Mutations in a minibinder against an Aeromonas veronii protein

The target was a helix-hairpin-helix domain-containing protein from Aeromonas veronii.

Target sequence: MIQSLHSEQIRVTSIPYSSSGYVIFSGIPLHGDTSQIRDGKYYVTIKARPDTLPAQPSQGQQWTVHGKPLIERVEVGDVVMRQHTYESPEHVICTLPETGEQLIQFIAKEPDFKGIGLGKARALWQLLGEQFHTTLRTDTPESRERLKGILSDVSINALFNGYAKYKNLSHCNWMAECRIPSSIQQRLLKFHGEGSVEAIKDNPYLLVGFGMEFEEVDTLSQTKFEVDGFDPIDPDTFSRLGL

Starting binder sequence: MKEKLIEIVLEIKSKEQAERVIESVFELAVKIAGKERIFMYAYSIFPEEGIALIAIGVDIESDDDDEDILDNILEEAREENPDVKIEKVNEISS

Modelled complex:
Amino acid sequence: MIQSLHSEQIRVTSIPYSSSGYVIFSGIPLHGDTSQIRDGKYYVTIKARPDTLPAQPSQGQQWTVHGKPLIERVEVGDVVMRQHTYESPEHVICTLPETGEQLIQFIAKEPDFKGIGLGKARALWQLLGEQFHTTLRTDTPESRERLKGILSDVSINALFNGYAKYKNLSHCNWMAECRIPSSIQQRLLKFHGEGSVEAIKDNPYLLVGFGMEFEEVDTLSQTKFEVDGFDPIDPDTFSRLGL
Amino acid sequence: MKEKLIEIVLEIKSKEQAERVIESVFELAVKIAGKERIFMYAYSIFPEEGIALIAIGVDIESDDDDEDILDNILEEAREENPDVKIEKVNEISS
Repeated sequence: MIQSLHSEQIRVTSIPYSSSGYVIFSGIPLHGDTSQIRDGKYYVTIKARPDTLPAQPSQGQQWTVHGKPLIERVEVGDVVMRQHTYESPEHVICTLPETGEQLIQFIAKEPDFKGIGLGKARALWQLLGEQFHTTLRTDTPESRERLKGILSDVSINALFNGYAKYKNLSHCNWMAECRIPSSIQQRLLKFHGEGSVEAIKDNPYLLVGFGMEFEEVDTLSQTKFEVDGFDPIDPDTFSRLGL
Repeated sequence: MKEKLIEIVLEIKSKEQAERVIESVFELAVKIAGKERIFMYAYSIFPEEGIALIAIGVDIESDDDDEDILDNILEEAREENPDVKIEKVNEISS
């Protein structure tokens, strides 16, 4: 039976709870115009296991959640409000601000960018502009040298080390859309590196070797990839498992 | 007209405690801001995690309105509910 997925994008405003079991984070819907909180007339709260998150939630990040929300009309006195609560969504993905003040705020608010406040974040934007993400994804002596006029060596280390969790974000998002657990994602990135997504597309059944259930991988192969799906009586399917 | 949103976390011992505080906070928001200014009042209760979240959105007249309105609501909420830890975790302006 096919279920209709609800999909919506939010800007994260708070992370009121974080533990090894669950992360609860929340935000307001993105409707294009950032000045219109009222047009989003509802609040979105996401409760998810950490293993389903492609990144650590942080204020200012933009997230897209896919799943079936509890949609409530909240009546307190004469005021009727709406809220959307996602518990255990199908998947979530994260994007980072690309430019301008949103990027500056992200840099300044990210707790792993130790020693980098708003002033230094503005200086980084002025120095790097639209090349910010490309520069930090490529951790080289040349990239680090560009920052020495603005940041101390300690802050440069913190910036590159803290950014490392995002440098594979597009790969992590893609795998999260496939419902590949983040722990398995990290093993895949260690083994296949930047080729992880291509390796899965070429043979999705390698995921069984990393711990995913065969039926789940078979469904993924049939619906998302250009590989023939599992046929229970087809001998070729068993040889493709390579297990 | 500016839109302002405050996010509040409650440390709770039960769902029933959270519901009482949520009602108290809403009554204070109506008393202090006026019902016509409240464009959002949302909450989520997570009893297993011992927290509840409240989001309050109010319309504020540009430049000449009481910018302390949400802080006043929070202050009175703490005074009326001294047994519950109530913290502001974020504030957003449009």

Every structure and every effect on binding described here was predicted by computation, and none was measured.

The first candidate carried Lys35Met in a binder loop and ranked higher than the starting design. Lysine had only grazed target Asp78 and Val79, whereas methionine packed against target Val76 and Val79. An uncharged, flexible side chain probably suited these valines better. This candidate became the parent sequence, the base for further mutations.

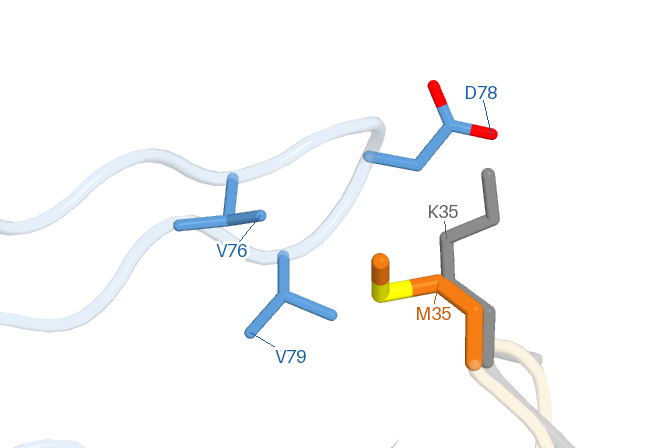
Lys35Met, with the old side chain gray, the new one orange, and target Val76, Asp78 and Val79 blue. These views use one predicted model apiece and draw its polar contacts as dashes; the description keeps to bonds found in a majority of the models.

Ile92Glu, in the binder's fourth strand, left the ranking essentially unchanged. Packing against target Thr13 and Ile37 gave way to salt bridges with target Arg11 and Lys109. The exposed charge pairs may have merely offset the lost packing, and the mutation was not kept.

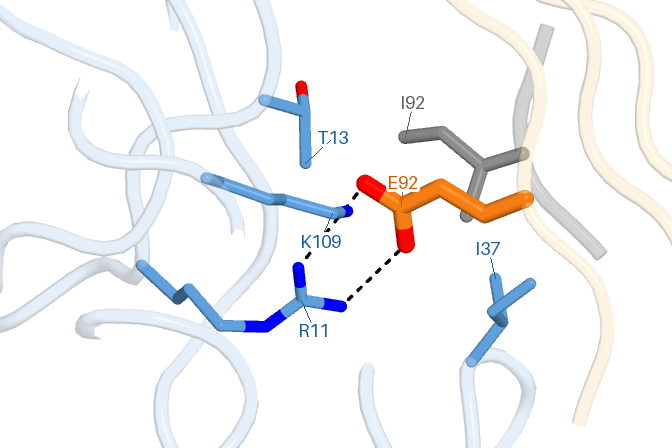
Ile92Glu with target Arg11, Thr13, Ile37 and Lys109.

Tyr43Met and Ala55Gly, in the second and third strands, together ranked lower. Methionine preserved the backbone hydrogen bond to target Gln83 and added packing against target Val74, but glycine lost alanine's contact with target Tyr43. Glycine also tends to destabilize strands, making it a plausible but unproven cause.

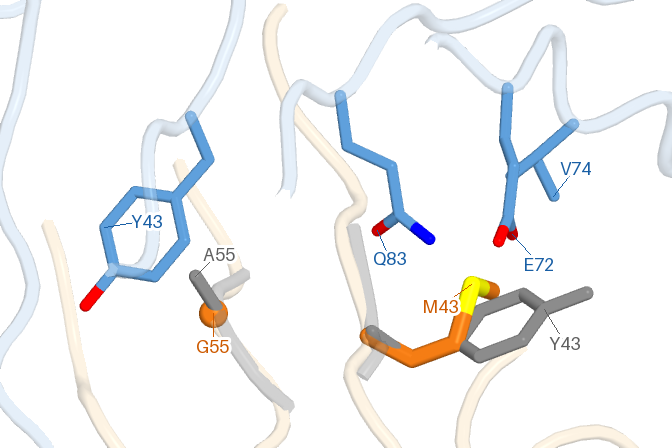
Tyr43Met and Ala55Gly with target Tyr43, Val74 and Gln83.

Pairing Tyr41Phe in the second strand with Ile92Val was computed to be favorable. The ring still rested on target Met81 without its hydroxyl, while valine kept target Ile37 and lost Thr13. Binder Val9 also gained contact with target Pro16, but it had done so in the two preceding candidates as well. The contacts left the gain unexplained, and both mutations entered the parent sequence.

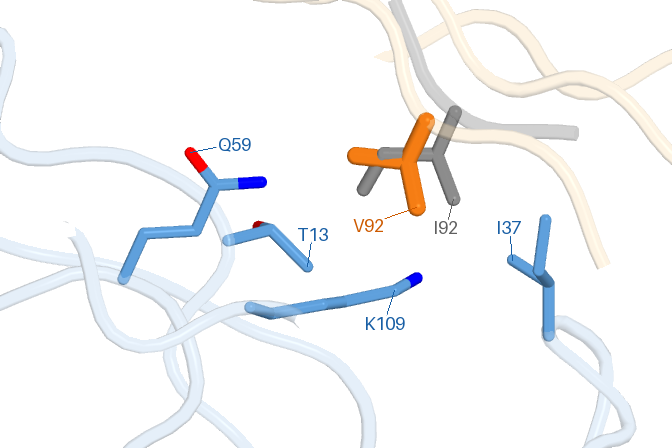
Ile92Val with target Thr13, Ile37, Gln59 and Lys109.

A candidate combining Ala42His and Tyr43Thr in the second strand ranked far lower. In the parent sequence, Ala42 lay against target Tyr43, and binder Tyr43 made a backbone hydrogen bond to target Gln83. The mutant could not be placed reliably on the target. Histidine may have been too large for alanine's space, although its effect was not isolated.

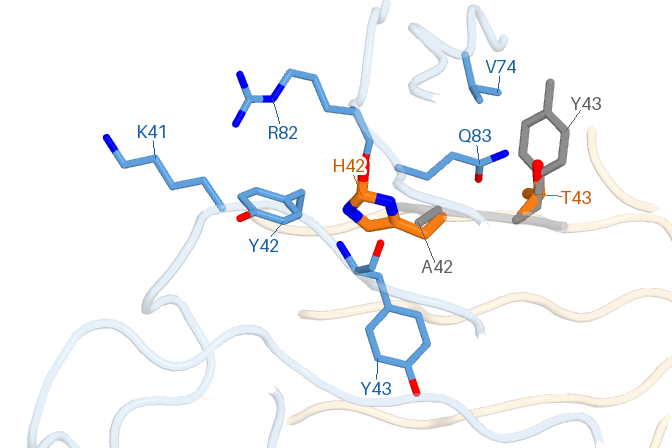
Ala42His and Tyr43Thr with target Tyr42, Tyr43, Val74 and Gln83.

Leu5Ala in the first strand, together with Phe46Tyr in the second, was computed to be strongly unfavorable. Leucine had touched target Ile37, and phenylalanine had nestled among target Ile24, Thr45, Lys47 and Thr85. No trustworthy complex emerged, so lost leucine packing and a poorly accommodated hydroxyl both remained possible explanations.

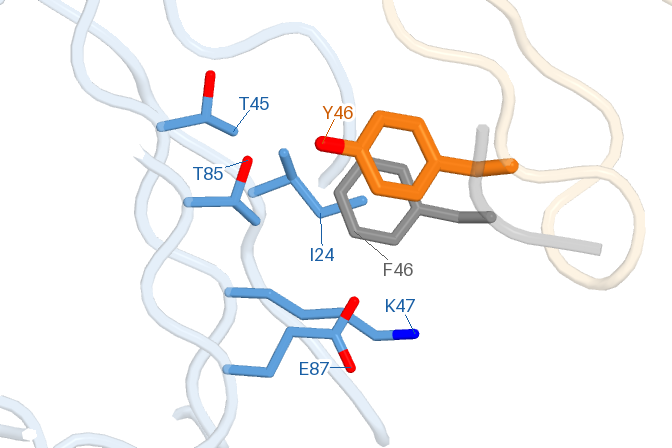
Phe46Tyr with target Ile24, Thr45, Lys47 and Thr85.

On its own, Phe39Tyr in the second strand ranked lower. Phenylalanine had packed against target Ile37 and Arg38, whereas tyrosine only brushed target Met81. Binder Glu3 and Leu5 also lost their contacts with target Ile37. The added hydroxyl apparently fitted poorly here and disturbed the surrounding patch.

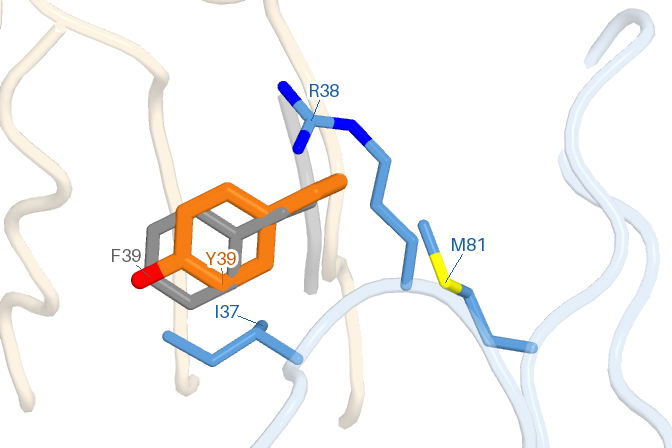
Phe39Tyr with target Ile37, Arg38 and Met81.

The next candidate, Met40Asn in the second strand with Ala55Gln in the third, was computed to be unfavorable. Asparagine gave up methionine's packing against target Tyr43, and binder Glu7 lost its hydrogen bonds to target Thr13 and Tyr43 while gaining one to Ser26. Glutamine stayed against target Tyr43 and added a hydrogen bond to target Thr45. The new polar contacts seemingly did not repay the losses.

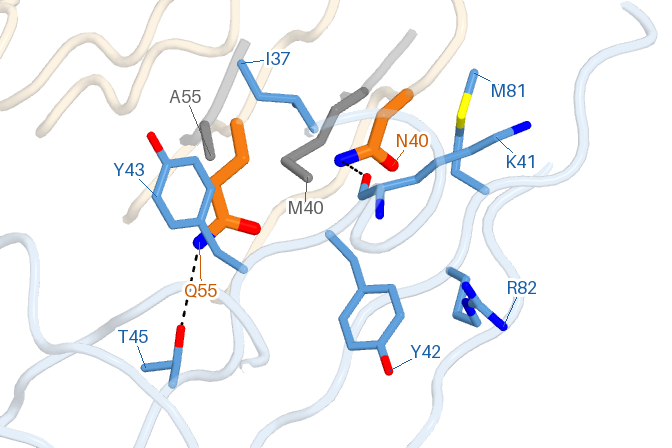
Met40Asn and Ala55Gln with target Tyr42, Tyr43 and Thr45.

With Glu3Leu in the first strand and Ser44Asn in the second, the binder ranked far lower. Glutamate had formed a salt bridge with target Arg38 and a hydrogen bond to the backbone of target Ile37, while serine had hydrogen-bonded to target Thr85. A leucine side chain can make neither of glutamate's interactions, but the predicted complex was too uncertain to show what either replacement did.

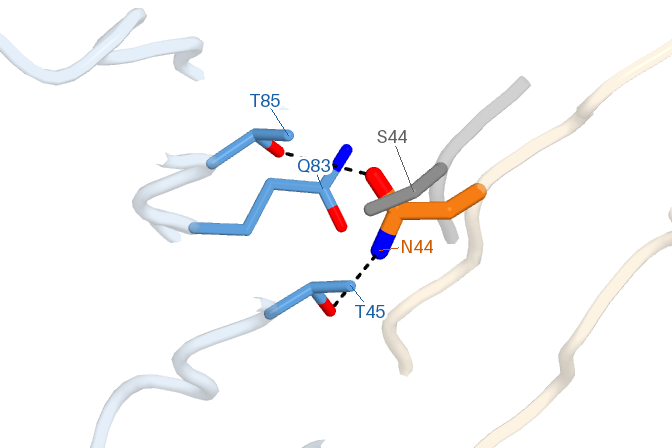
Ser44Asn with target Thr45, Gln83 and Thr85.

Asn90Gly, in the fourth strand, ranked lower. Asparagine had hydrogen-bonded to the backbone of target Thr13, whereas glycine made only glancing contact with that region. Binder Phe41 also came away from target Met81. The missing hydrogen bond and a more flexible strand could both have contributed.

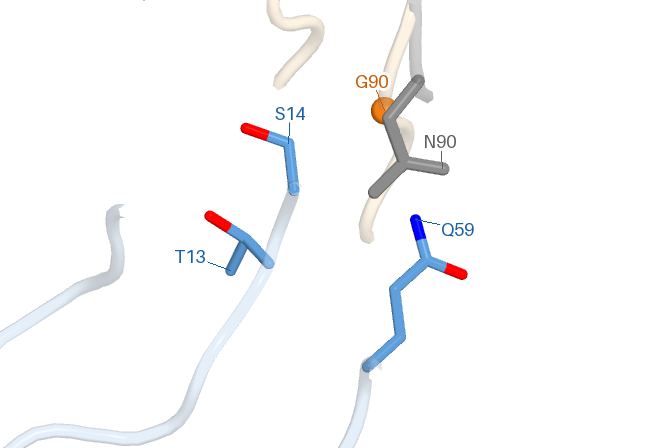
Asn90Gly with target Thr13, Ser14 and Gln59.

Phe26Lys, in the binder's first helix, ranked far higher. Phenylalanine had simply leaned on target Val76. Lysine retained that contact, packed against target Glu75 and hydrogen-bonded to its backbone, while binder Leu5 and Met35 gained contacts with target Ile28 and Gly77, respectively. Lysine probably suited this strand because its hydrocarbon stem could pack while its amino group reached a backbone carbonyl. The mutation joined the parent sequence.

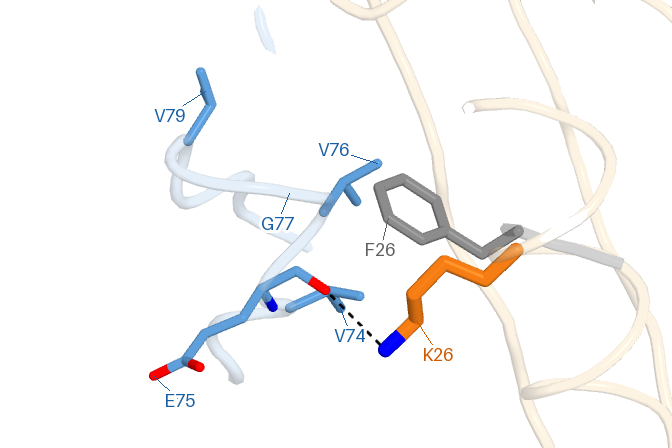
Phe26Lys with target Glu75, Val76 and Gly77.

The charge reversal Glu3Arg was computed to be strongly unfavorable. Glutamate had hydrogen-bonded to the backbone of target Ile37 and Arg38 and paired with the charge of Arg38. With arginine, no dependable binding arrangement was predicted. The likely reason was that a positive group now faced another, with no side-chain acceptor left for the target backbone.

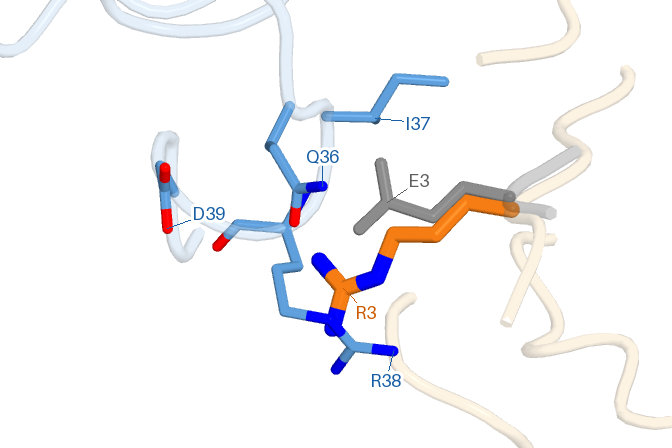
Glu3Arg laid onto the parent sequence's pose, with target Gln36, Ile37, Arg38 and Asp39.

Val30Trp in the first helix, combined with Phe39Val, ranked lower. Tryptophan, like the valine it replaced, scarcely reached target Val76 and Gly77. Binder Val39 kept target Arg38 but lost Ile37, and binder Leu5 and Met40 both lost target Ile28. Thinner hydrophobic packing was a reasonable explanation, though neither mutation was tested alone.

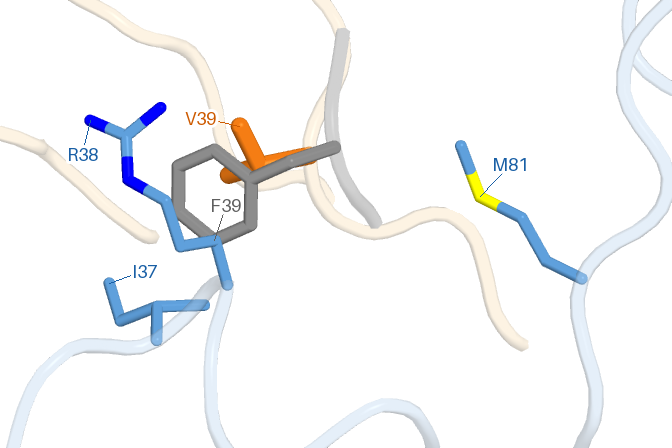
Phe39Val with target Ile37, Arg38 and Met81.

Tyr43Ser ranked about level with the parent sequence and was not carried forward. Serine lost the ring's packing against target Val74 but preserved the backbone hydrogen bond to target Gln83. The ring thus seemed dispensable, which cast more suspicion on Ala55Gly and Ala42His in the earlier pairs, although those involved other residues at binder position 43 and other parent sequences.

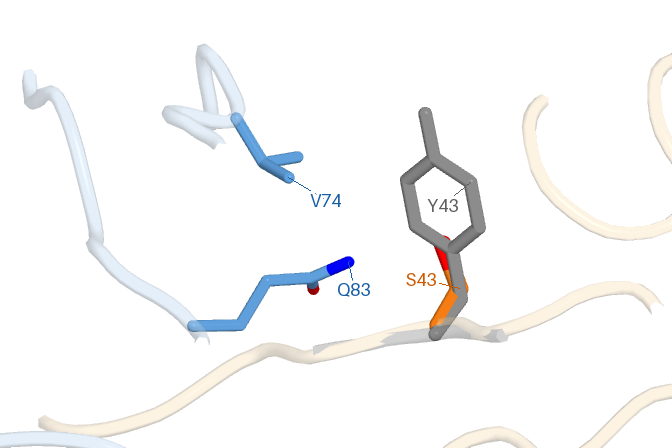
Tyr43Ser with target Val74 and Gln83.

Glu3Phe with the loop mutation Ile38Leu was computed to be unfavorable. Phenylalanine still lay against target Ile37 and Arg38, but without glutamate's hydrogen bonds or salt bridge. Leucine only skimmed target Met81, where isoleucine had packed. Either loss could have mattered, and the result agreed with a preference for glutamate at binder position 3.

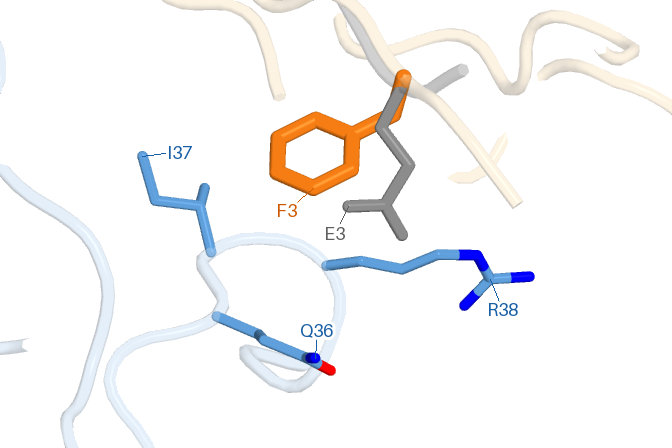
Glu3Phe with target Gln36, Ile37 and Arg38.

A candidate bearing Ile12Val in the first strand and Met40Tyr in the second ranked lower. Binder position 12 had no persistent target contact before or after. Tyrosine lost methionine's packing against target Tyr43 but added hydrogen bonds to the backbone of target Ile37, Lys41 and Tyr42. The cost may have come from that lost packing or from a change within the binder's own fold.

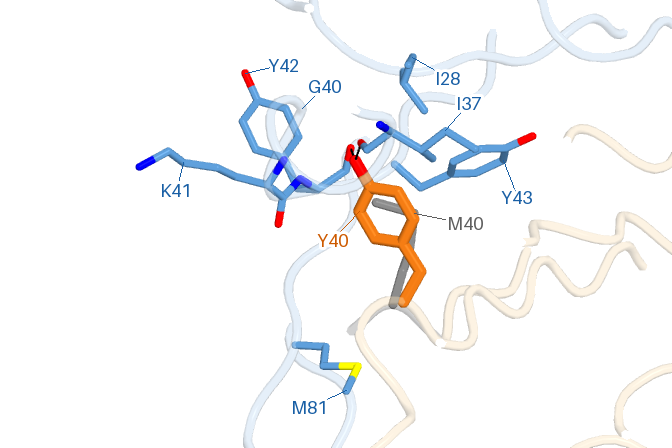
Met40Tyr with target Ile28, Ile37, Lys41, Tyr42 and Tyr43.

Glu7Tyr in the first strand, paired with Ile38Phe, ranked far lower. Tyrosine reproduced glutamate's hydrogen bonds to target Thr13 and Tyr43, and phenylalanine kept target Met81 while adding Val76. Elsewhere some contacts formed, but binder Leu5 and Met40 lost target Ile28, and binder Met35 lost target Gly77. The larger rings may have shifted the fit, though the contacts did not explain so large a drop.

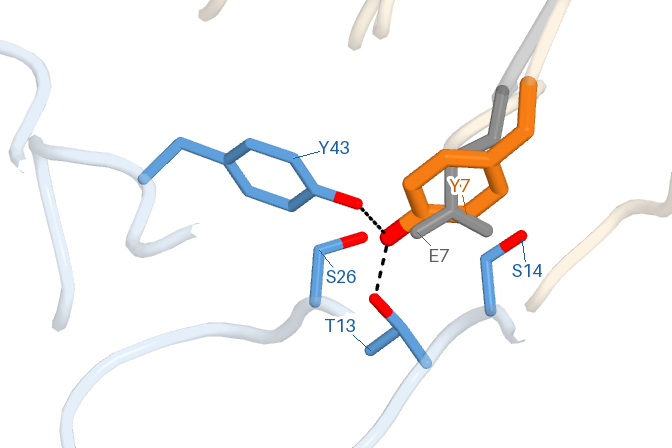
Glu7Tyr with target Thr13, Ser14, Ser26 and Tyr43.

The best design carried Phe26Lys, Lys35Met, Tyr41Phe and Ile92Val. It ranked far higher than the starting design, and its interface was predicted with confidence.

Final binder sequence: MKEKLIEIVLEIKSKEQAERVIESVKELAVKIAGMERIFMFAYSIFPEEGIALIAIGVDIESDDDDEDILDNILEEAREENPDVKIEKVNEVSS

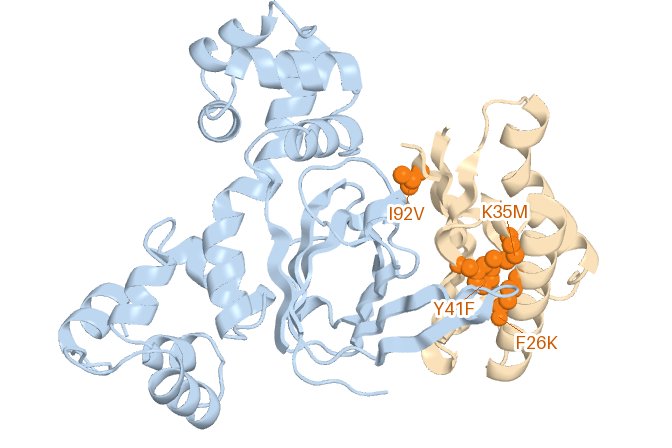
The final complex, with the target pale blue, the binder pale orange and the mutated side chains as orange spheres.

The predictions favored a binder that met the target's stretch from Glu75 to Val79 with lysine at position 26, for packing and a hydrogen bond to the backbone, and methionine at position 35, for the valines. At target Ile37 and Arg38, they favored an acidic Glu3 and a hydrophobic Phe39, and at the backbone of target Thr13, a hydrogen-bonding Asn90. Single mutations supported each of these choices.

Paired mutations gave less certain support for binder Met40 and the small Ala42 and Ala55 against target Tyr43, for Glu7 beside target Thr13, for Phe46 beside target Ile24, and for Phe41 and Val92 together. Binder position 43 appeared to act mainly through its backbone. The predictions argued against a positive charge at binder position 3, a hydroxyl on the ring at 39, glycine in the contacting strands, and trading established packing for extra polar contacts.